# A nanobody on the strand edge of a glutaredoxin

A lysine on an exposed beta strand is the landmark of this site, with binder side chains and backbone gathered around it. It belongs to the target, a putative eukaryotic glutaredoxin, and the binder is a 126-residue nanobody. All structures and binding effects here are computed, and none is measured.

Target sequence: MSVKSFVDNEIATNKVVLFGKSYCPHCKKAKEAFASIDVTPKVIELDEREDCSDIQDYLGQLTGARSVPRVFVNGKFIGGGDDTVAKVKSGEFKTLVQA

Starting nanobody: QVQLQESGGGLVQAGGSLRLSCAASGSDFRFIYMGWYRQAPGKEREFVAGIKRFGGASYADSVKGRFTISRDNAKNTVYLQMNSLKPEDTAVYYCAVSPPGGFFGFGLDPSEYDYWGQGTQVTVSS

Structure prediction before any mutation:
């Protein structure tokens, strides 16, 4: 399965997806924010994959940055770690999930 | 490359029905938004109906209760059943789709759609 097909499929079949790395502090903050509102994202730990760099390249094309986390809701990009935390704190994230 | 092909347009008397179809080919995309827009002469393109992969359908107020959007994900096809047609529905109807990824939106703004069809003419006579 190509990197594009894999990423597109994960985004299209899971309401909330987080592409991250297992030791990333911003990823941890985003996961904690999700837990605080009882949201369980599909988490893909790129550092545990052989195609990590290829996936980051494709995410860079989709979102404008290779950095993690990259968070998708209902098939569309909503931000990285800081954006996600802000959206959870403001209550906006629940609206995005329901949209 | 994604190609969209609309069909089902034509001439119909007021009160009649038409069913538009739009088939996507040229890729294995799992589209997130699929929708229909229309443009009458001298007017701006306007939203008619949209359907989301994770959500339901949305309709412009002017068509609620008369039009029904549906999608067949296996065939990458979106449909618009148009009932109780009025002369005001006369326009070129465009289908549009949005693939996975990209920035979040609500599927209502034309800029949220990456691929557009050529359009099919619907003419409703009084």
């Amino acid at each position: 399965m190509s990197v594009k097909s894999f990423v597109d499929n994960e985004i299209a079949t899971n309401k909330v997806v987080l592409f991250g790395k297992s030791y990333c502090p911003h990823c941890k903050k985003a996961k904690e924010a999700f837990a605080s509102i009882d949201v369980t994202p599909k988490v893909i730990e790129l550092d545990e994959r052989e195609d990590c760099s290829d996936i980051q390249d494709y995410l860079g094309q989709l979102t404008g940055a290779r950095s993690v986390p990259r968070v998708f809701v209902n098939g569309k990009f909503i931000g990285g770690g800081d954006d996600t935390v802000a959206k959870v704190k403001s209550g906006e994230f629940k609206t995005l999930v329901q949209a | 490359q994604v190609q969209l092909q609309e069909s089902g347009g034509g001439l119909v008397q007021a009160g009649g029905s038409l069913r538009l179809s739009c088939a996507a080919s040229g890729s294995d995309f799992r589209f997130i938004y699929m929708g229909w827009y229309r443009q009458a002469p001298g007017k701006e393109r306007e939203f008619v109906a949209g359907i989301k992969r994770f959500g339901g359908a949305s309709y412009a107020d002017s068509v609620k209760g008369r039009f029904t959007i549906s999608r067949d994900n296996a065939k990458n096809t979106v449909y618009l059943q148009m009932n109780s047609l009025k002369p005001e529905d006369t326009a070129v109807y465009y289908c549009a789709v949005s693939p996975p990824g990209g920035f979040f939106g609500f599927g209502l703004d034309p800029s949220e759609y990456d691929y557009w069809g050529q359009g099919t003419q619907v003419t409703v006579s009084s």

Numbering is sequential along each chain, not an antibody scheme. That lysine is target Lys76. The nanobody's third binding loop, CDR3, hydrogen-bonds to it and pairs backbone to backbone with its neighbors Gly75 and Phe77. CDR1 reaches the target helix carrying Asn9 and Ala12, while CDR2 covers that helix's end and the loop after it. Each mutant is made from and compared with the baseline, the best design so far.

## The rim of the interface

The first mutant changes binder glutamate 112 to aspartate, and its predicted binding is far weaker than the baseline's. Glu112, in CDR3, has no lasting contact with the target, and aspartate keeps its charge on a side chain one carbon shorter. Yet the mutant cannot be placed reliably on the target. The contacts do not explain this, and the baseline stands.

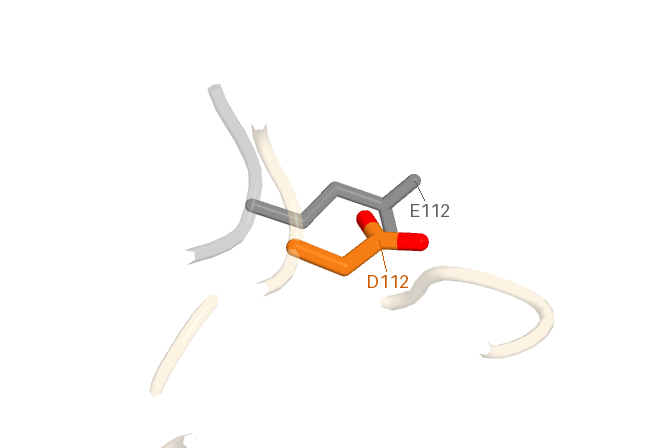
Binder glutamate 112 to aspartate, old side chain in gray and new in orange, with no target residue (blue in the close-ups) near enough to draw. Only one of the repeated predictions is pictured each time, with dashes for its possible hydrogen bonds; the text counts only contacts that most of the models share.

Next come binder arginine 30 to isoleucine and aspartate 109 to glutamate, and the predicted hold on the target is tighter. Arg30 hydrogen-bonds to target Asn9 and rests against Asn9 and Ala12, whereas Ile30 keeps only the Ala12 contact. Position 109 has no steady contact before or after. A compact hydrophobic group may suit alanine's methyl better than a long, charged one, but the credit cannot be split. Both mutations enter the baseline.

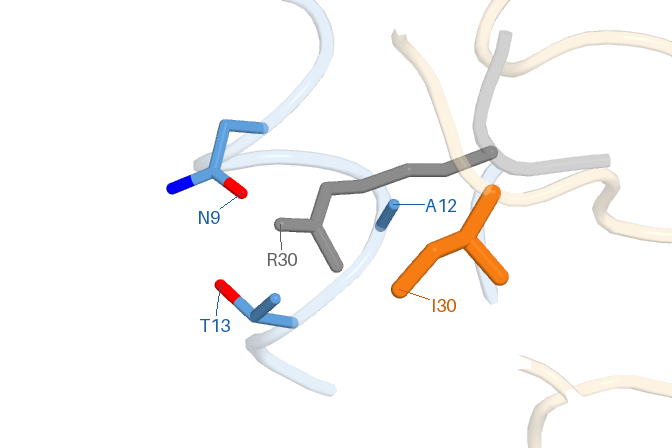
Binder arginine 30 to isoleucine, beside target Asn9, Ala12 and Thr13.

## Where CDR3 meets the strand

Taken together, binder proline 100 to isoleucine, glycine 101 to alanine and phenylalanine 106 to lysine are predicted to disfavor binding strongly. In the baseline, Pro100 lies against target Asp8, Ile11 and Ala12, Gly101 bonds through its backbone to target Gly75 and Lys76, and Phe106 touches target Ala99. The mutant has no dependable pose and is dropped. Replacing proline and glycine may reshape the loop, while lysine brings charge to a nonpolar contact.

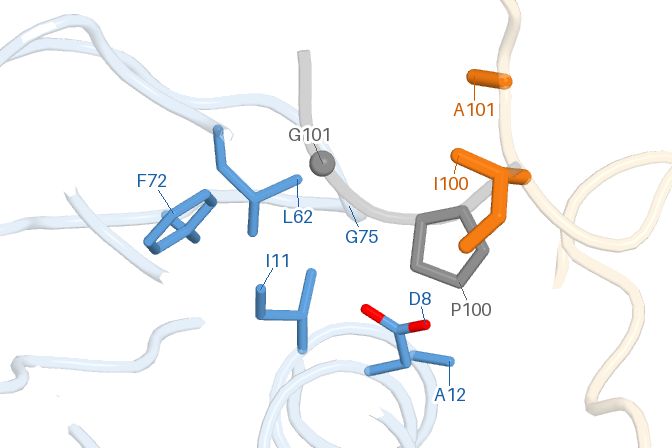
Binder proline 100 to isoleucine and glycine 101 to alanine, near target Asp8, Ile11, Ala12 and Gly75.

Substituting binder isoleucine 32 to glutamine, glycine 102 to valine and phenylalanine 104 to tryptophan greatly reduces predicted affinity. Ile32 contacts target Ala12, Gly75 and Lys76. Gly102 and Phe104 both pair with the backbone of target Phe77, and the Phe104 ring nestles against target Lys76, Ile78 and Leu96. Extra bulk could disturb that pairing, but the mutant's placement is too uncertain to tell. None of these mutations is kept.

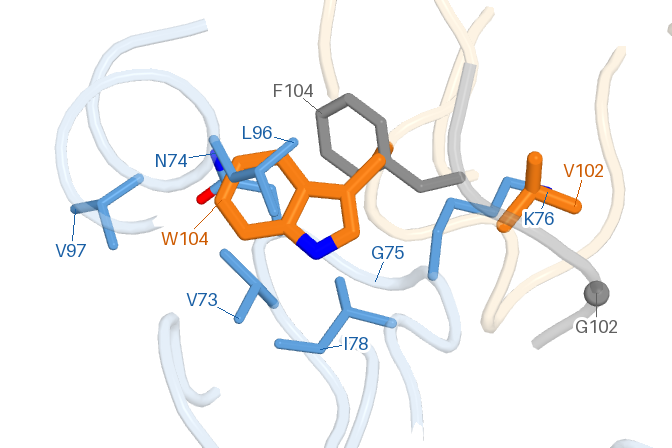
Binder phenylalanine 104 to tryptophan and glycine 102 to valine, overlaid on the baseline pose near target Val73, Lys76, Ile78 and Leu96.

## CDR2 and the bonds to Lys76

What binder phenylalanine 54 to serine and glycine 101 to serine produce is much weaker modelled binding. Phe54, in CDR2, spreads across target Ala12, Thr13, Asn14, Lys15 and Asn74. A small, polar serine probably covers that surface poorly, and a side chain at 101 may strain the backbone bonds to target Gly75 and Lys76. Either could explain why no clear pose emerges, and the baseline stays.

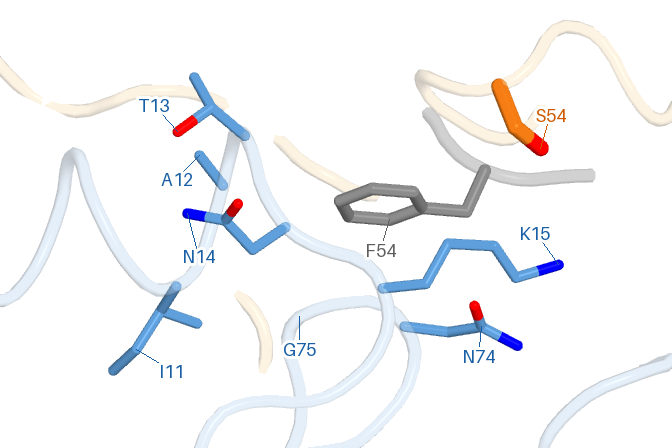
Binder phenylalanine 54 to serine, overlaid on the baseline pose near target Ala12, Thr13, Asn14, Lys15 and Asn74.

Our model suggests that binder glycine 55 to methionine hinders recognition of the target. Gly55 only grazes target Ala99, and the methionine mutant yields no trustworthy new contacts. The loop may need glycine's flexibility or small size. The loss is clear, though milder than the earlier ones, and glycine remains.

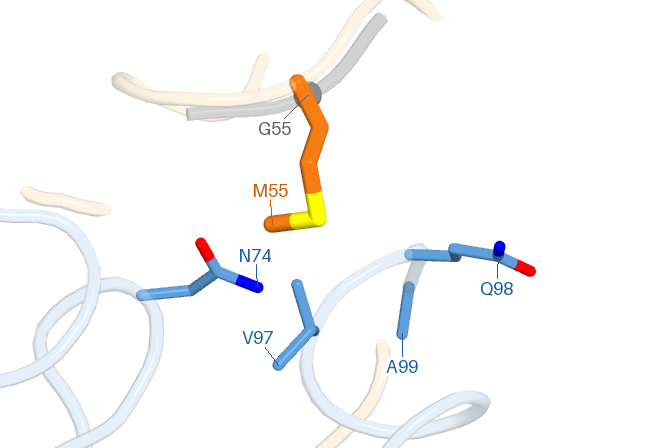
Binder glycine 55 to methionine, with target Asn74, Val97, Gln98 and Ala99.

For the binder phenylalanine 54 to asparagine mutant, computed binding is far weaker than the baseline's. This isolates position 54: with the ring that covers target Ala12 through Lys15 gone, no convincing complex forms. Although the patch includes polar residues, it seems to prefer a nonpolar partner, perhaps against their carbon atoms. Asparagine is discarded.

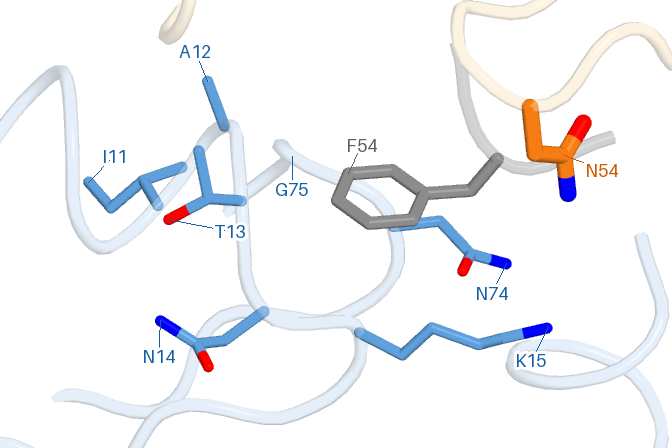
Binder phenylalanine 54 to asparagine, superimposed on the baseline pose by target Ala12, Thr13, Asn14, Lys15 and Asn74.

Change binder serine 98 to proline, and the predicted hold becomes much looser. Ser98, in CDR3, hydrogen-bonds to target Lys76, while the mutant has no well-defined position on the target. Proline lacks a hydroxyl and restricts the backbone, so it may cost both the bond and the loop's shape. Serine stays.

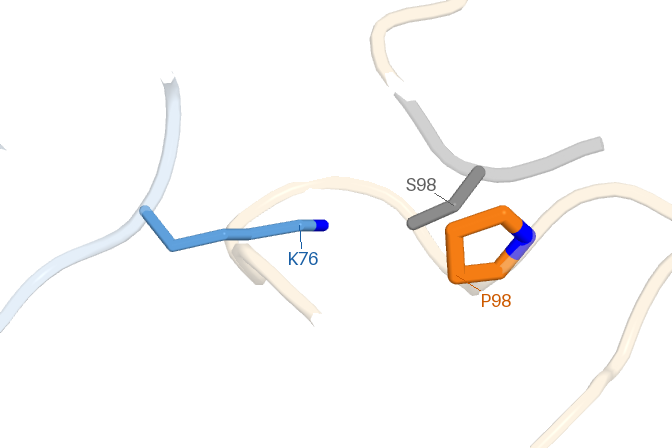
Binder serine 98 to proline, overlaid on the baseline pose beside target Lys76.

As a pair, binder phenylalanine 54 to tyrosine and serine 58 to aspartate appear in the model to disfavor binding heavily. Tyrosine adds a hydroxyl to the ring lying over target Thr13 and Asn14, and aspartate adds charge at a CDR2 position with no persistent contact. The pose becomes uncertain, and this mutant alone cannot separate the causes. Neither mutation is retained.

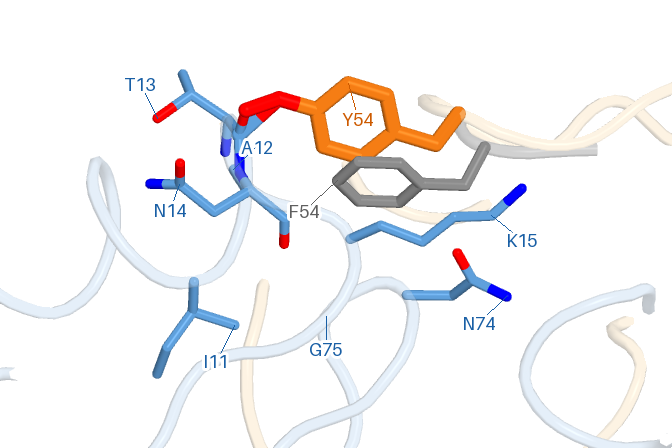
Binder phenylalanine 54 to tyrosine, with target Ala12, Thr13, Asn14, Lys15 and Asn74.

The binder phenylalanine 54 to tyrosine substitution, made by itself, sharply reduces predicted affinity. An added hydroxyl is thus enough to lose a reliable fit over target Ala12 through Lys15 and Asn74. It may crowd the site or be buried without a hydrogen-bond partner. Like serine and asparagine, tyrosine brings polarity here, and it too is set aside.

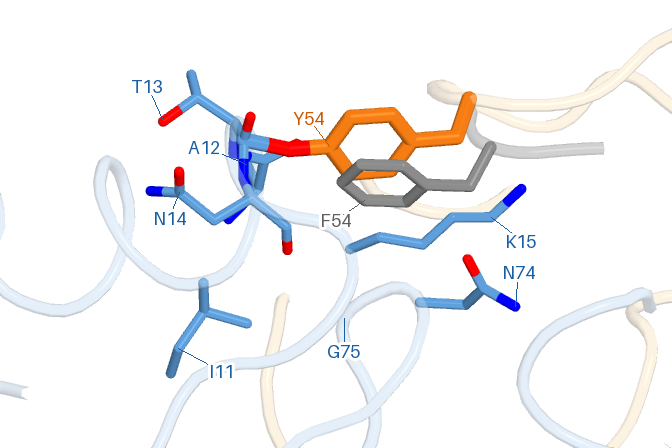
Binder phenylalanine 54 to tyrosine, among target Ile11 through Lys15, Asn74 and Gly75.

## The surface around Phe77

Binder lysine 52 to leucine with phenylalanine 103 to methionine produces far weaker predicted binding. Lys52 merely brushes target Ala99, but Phe103 leans on target Thr63 and Phe77. Flexible methionine may be a poor stand-in for a flat ring beside another aromatic. With two mutations and no settled pose, that remains an inference, and the baseline is unchanged.

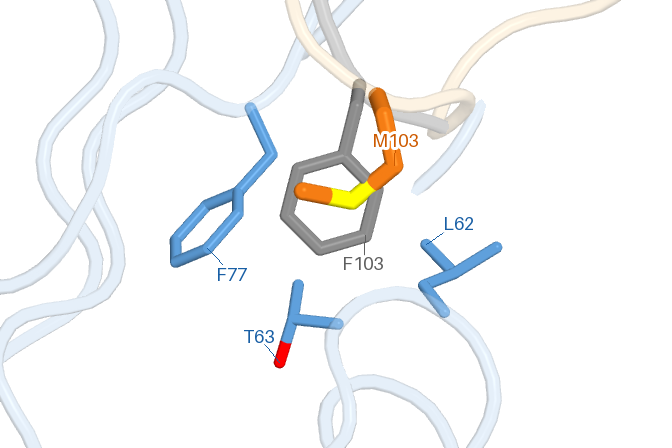
Binder phenylalanine 103 to methionine, beside target Leu62, Thr63 and Phe77.

The model suggests that binder phenylalanine 29 to leucine, tyrosine 33 to leucine and phenylalanine 103 to arginine severely hinder recognition. Phe29 skims target Lys4, Tyr33 rests on target Lys76, and Phe103 meets target Thr63 and Phe77. Removing all these rings plausibly costs packing on both sides of the strand, though the new contacts cannot be established. The set is dropped.

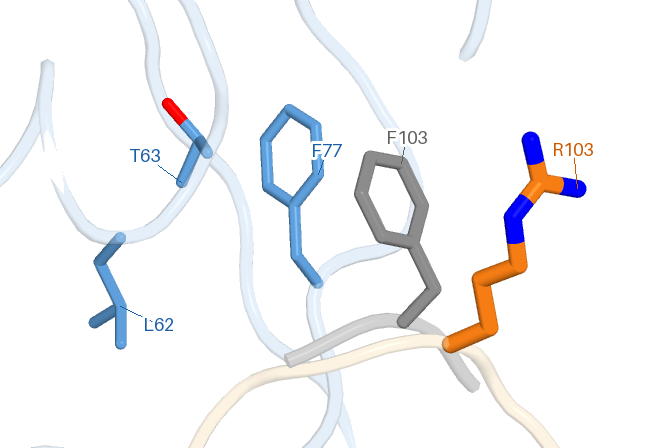
Binder phenylalanine 103 to arginine, beside target Leu62, Thr63 and Phe77.

The next mutant pairs binder isoleucine 30 to arginine with phenylalanine 103 to arginine, and its computed binding falls far below the baseline's. Ile30 touches target Ala12, and its reversal restores a residue the starting design accommodates. The loss of a credible pose therefore casts more suspicion on Arg103, a charge replacing the ring against target Phe77, although that mutation is not isolated. Neither is kept.

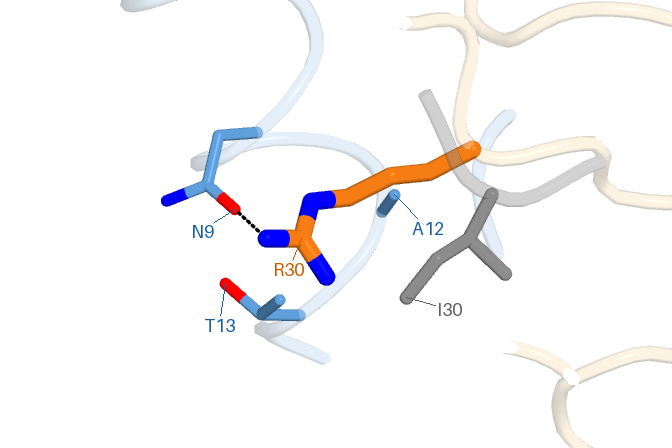
Binder isoleucine 30 to arginine, with target Asn9, Ala12 and Thr13.

Combine binder isoleucine 30 to arginine, phenylalanine 54 to tyrosine and phenylalanine 103 to arginine, and the expected hold is far looser. Nonpolar contacts with target Ala12, the Asn14 loop and Phe77 all receive more polar side chains, and the binder's placement is unresolved. Tyr54 alone already brings a large predicted loss, so little can be learned about the arginines. The baseline stands.

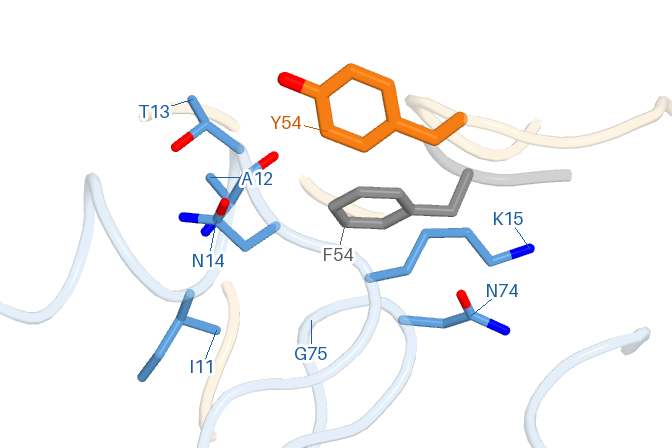
Binder phenylalanine 54 to tyrosine, laid over the baseline pose near target Ala12, Thr13, Asn14, Lys15 and Asn74.

## The helices flanking the strand

Taken as a set, binder phenylalanine 54 to leucine, phenylalanine 106 to tyrosine and glutamate 112 to aspartate are predicted to favor binding. Leu54 covers less than the ring, touching target Thr13 and Asn14, but stays nonpolar. Tyr106 keeps the contact with target Ala99 and adds Leu96, while binder Phe104 picks up target Val73. Asp112 still has no steady contact.

Better packing near the target's C-terminal helix may contribute, but no single mutation can claim the gain. Asp112 fares very poorly alone in the starting design, so its effect may depend on context in a way the contacts do not reveal. All three mutations join the baseline.

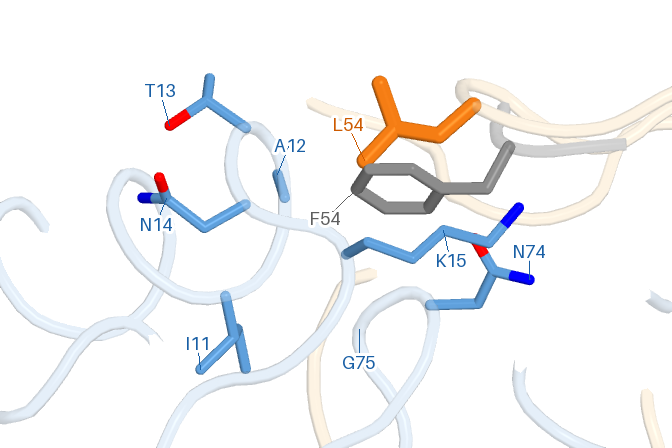
Binder phenylalanine 54 to leucine, with target Ala12, Thr13, Asn14, Lys15 and Asn74.

The binder isoleucine 32 to valine substitution enhances predicted affinity. Ile32, in CDR1, touches target Ala12, Gly75 and Lys76, whereas Val32, one carbon smaller, touches only Ala12. Trimming it may preserve the hydrophobic contact while easing crowding where CDR3 bonds to the strand. Valine is carried forward.

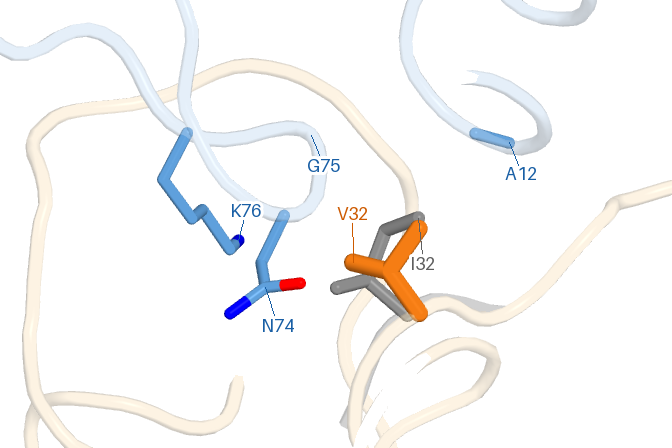
Binder isoleucine 32 to valine, near target Ala12, Asn74, Gly75 and Lys76.

## The whole interface

The best design carries Ile30, Val32, Leu54, Tyr106, Glu109 and Asp112. It is predicted to bind far better than the start, with moderate confidence in the modelled interface.

Final nanobody: QVQLQESGGGLVQAGGSLRLSCAASGSDFIFVYMGWYRQAPGKEREFVAGIKRLGGASYADSVKGRFTISRDNAKNTVYLQMNSLKPEDTAVYYCAVSPPGGFFGYGLEPSDYDYWGQGTQVTVSS

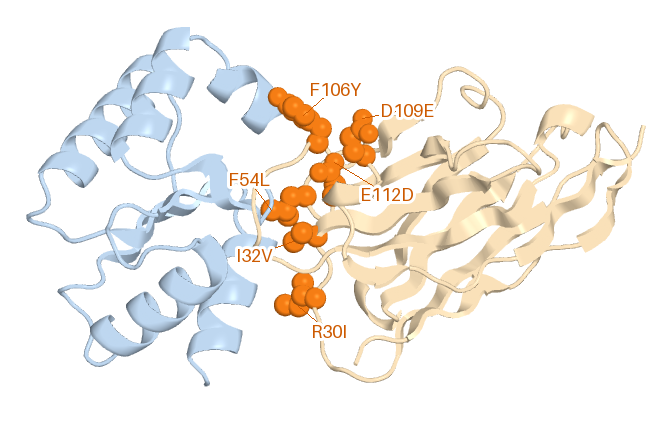
The final complex, with the target in pale blue, the binder in pale orange and side chains that differ from the start as orange spheres.

The predictions favor a binder that keeps CDR3 paired with the target's strand. Binder Ser98 and the backbones of Pro99 and Gly101 bond to target Lys76, while Gly101, Gly102 and Phe104 pair with target Gly75 and Phe77. Rings surround this core: binder Tyr33 on target Lys76, Pro100 on Asp8 and Ile11, Phe103 on Phe77, Phe104 among Val73, Ile78 and Leu96, and Tyr106 along Thr95, Leu96 and Ala99.

Beside the strand, they favor modest nonpolar side chains, with binder Val32 against target Ala12 and Leu54 over target Thr13, Asn14 and Lys15. In the binder, single mutations argue against polar groups at 54, methionine at 55 and proline at 98. Combined mutations suggest, less firmly, avoiding side chains at glycines 101 and 102, a nonaromatic residue at 103, a larger ring at 104 and a charge at 106.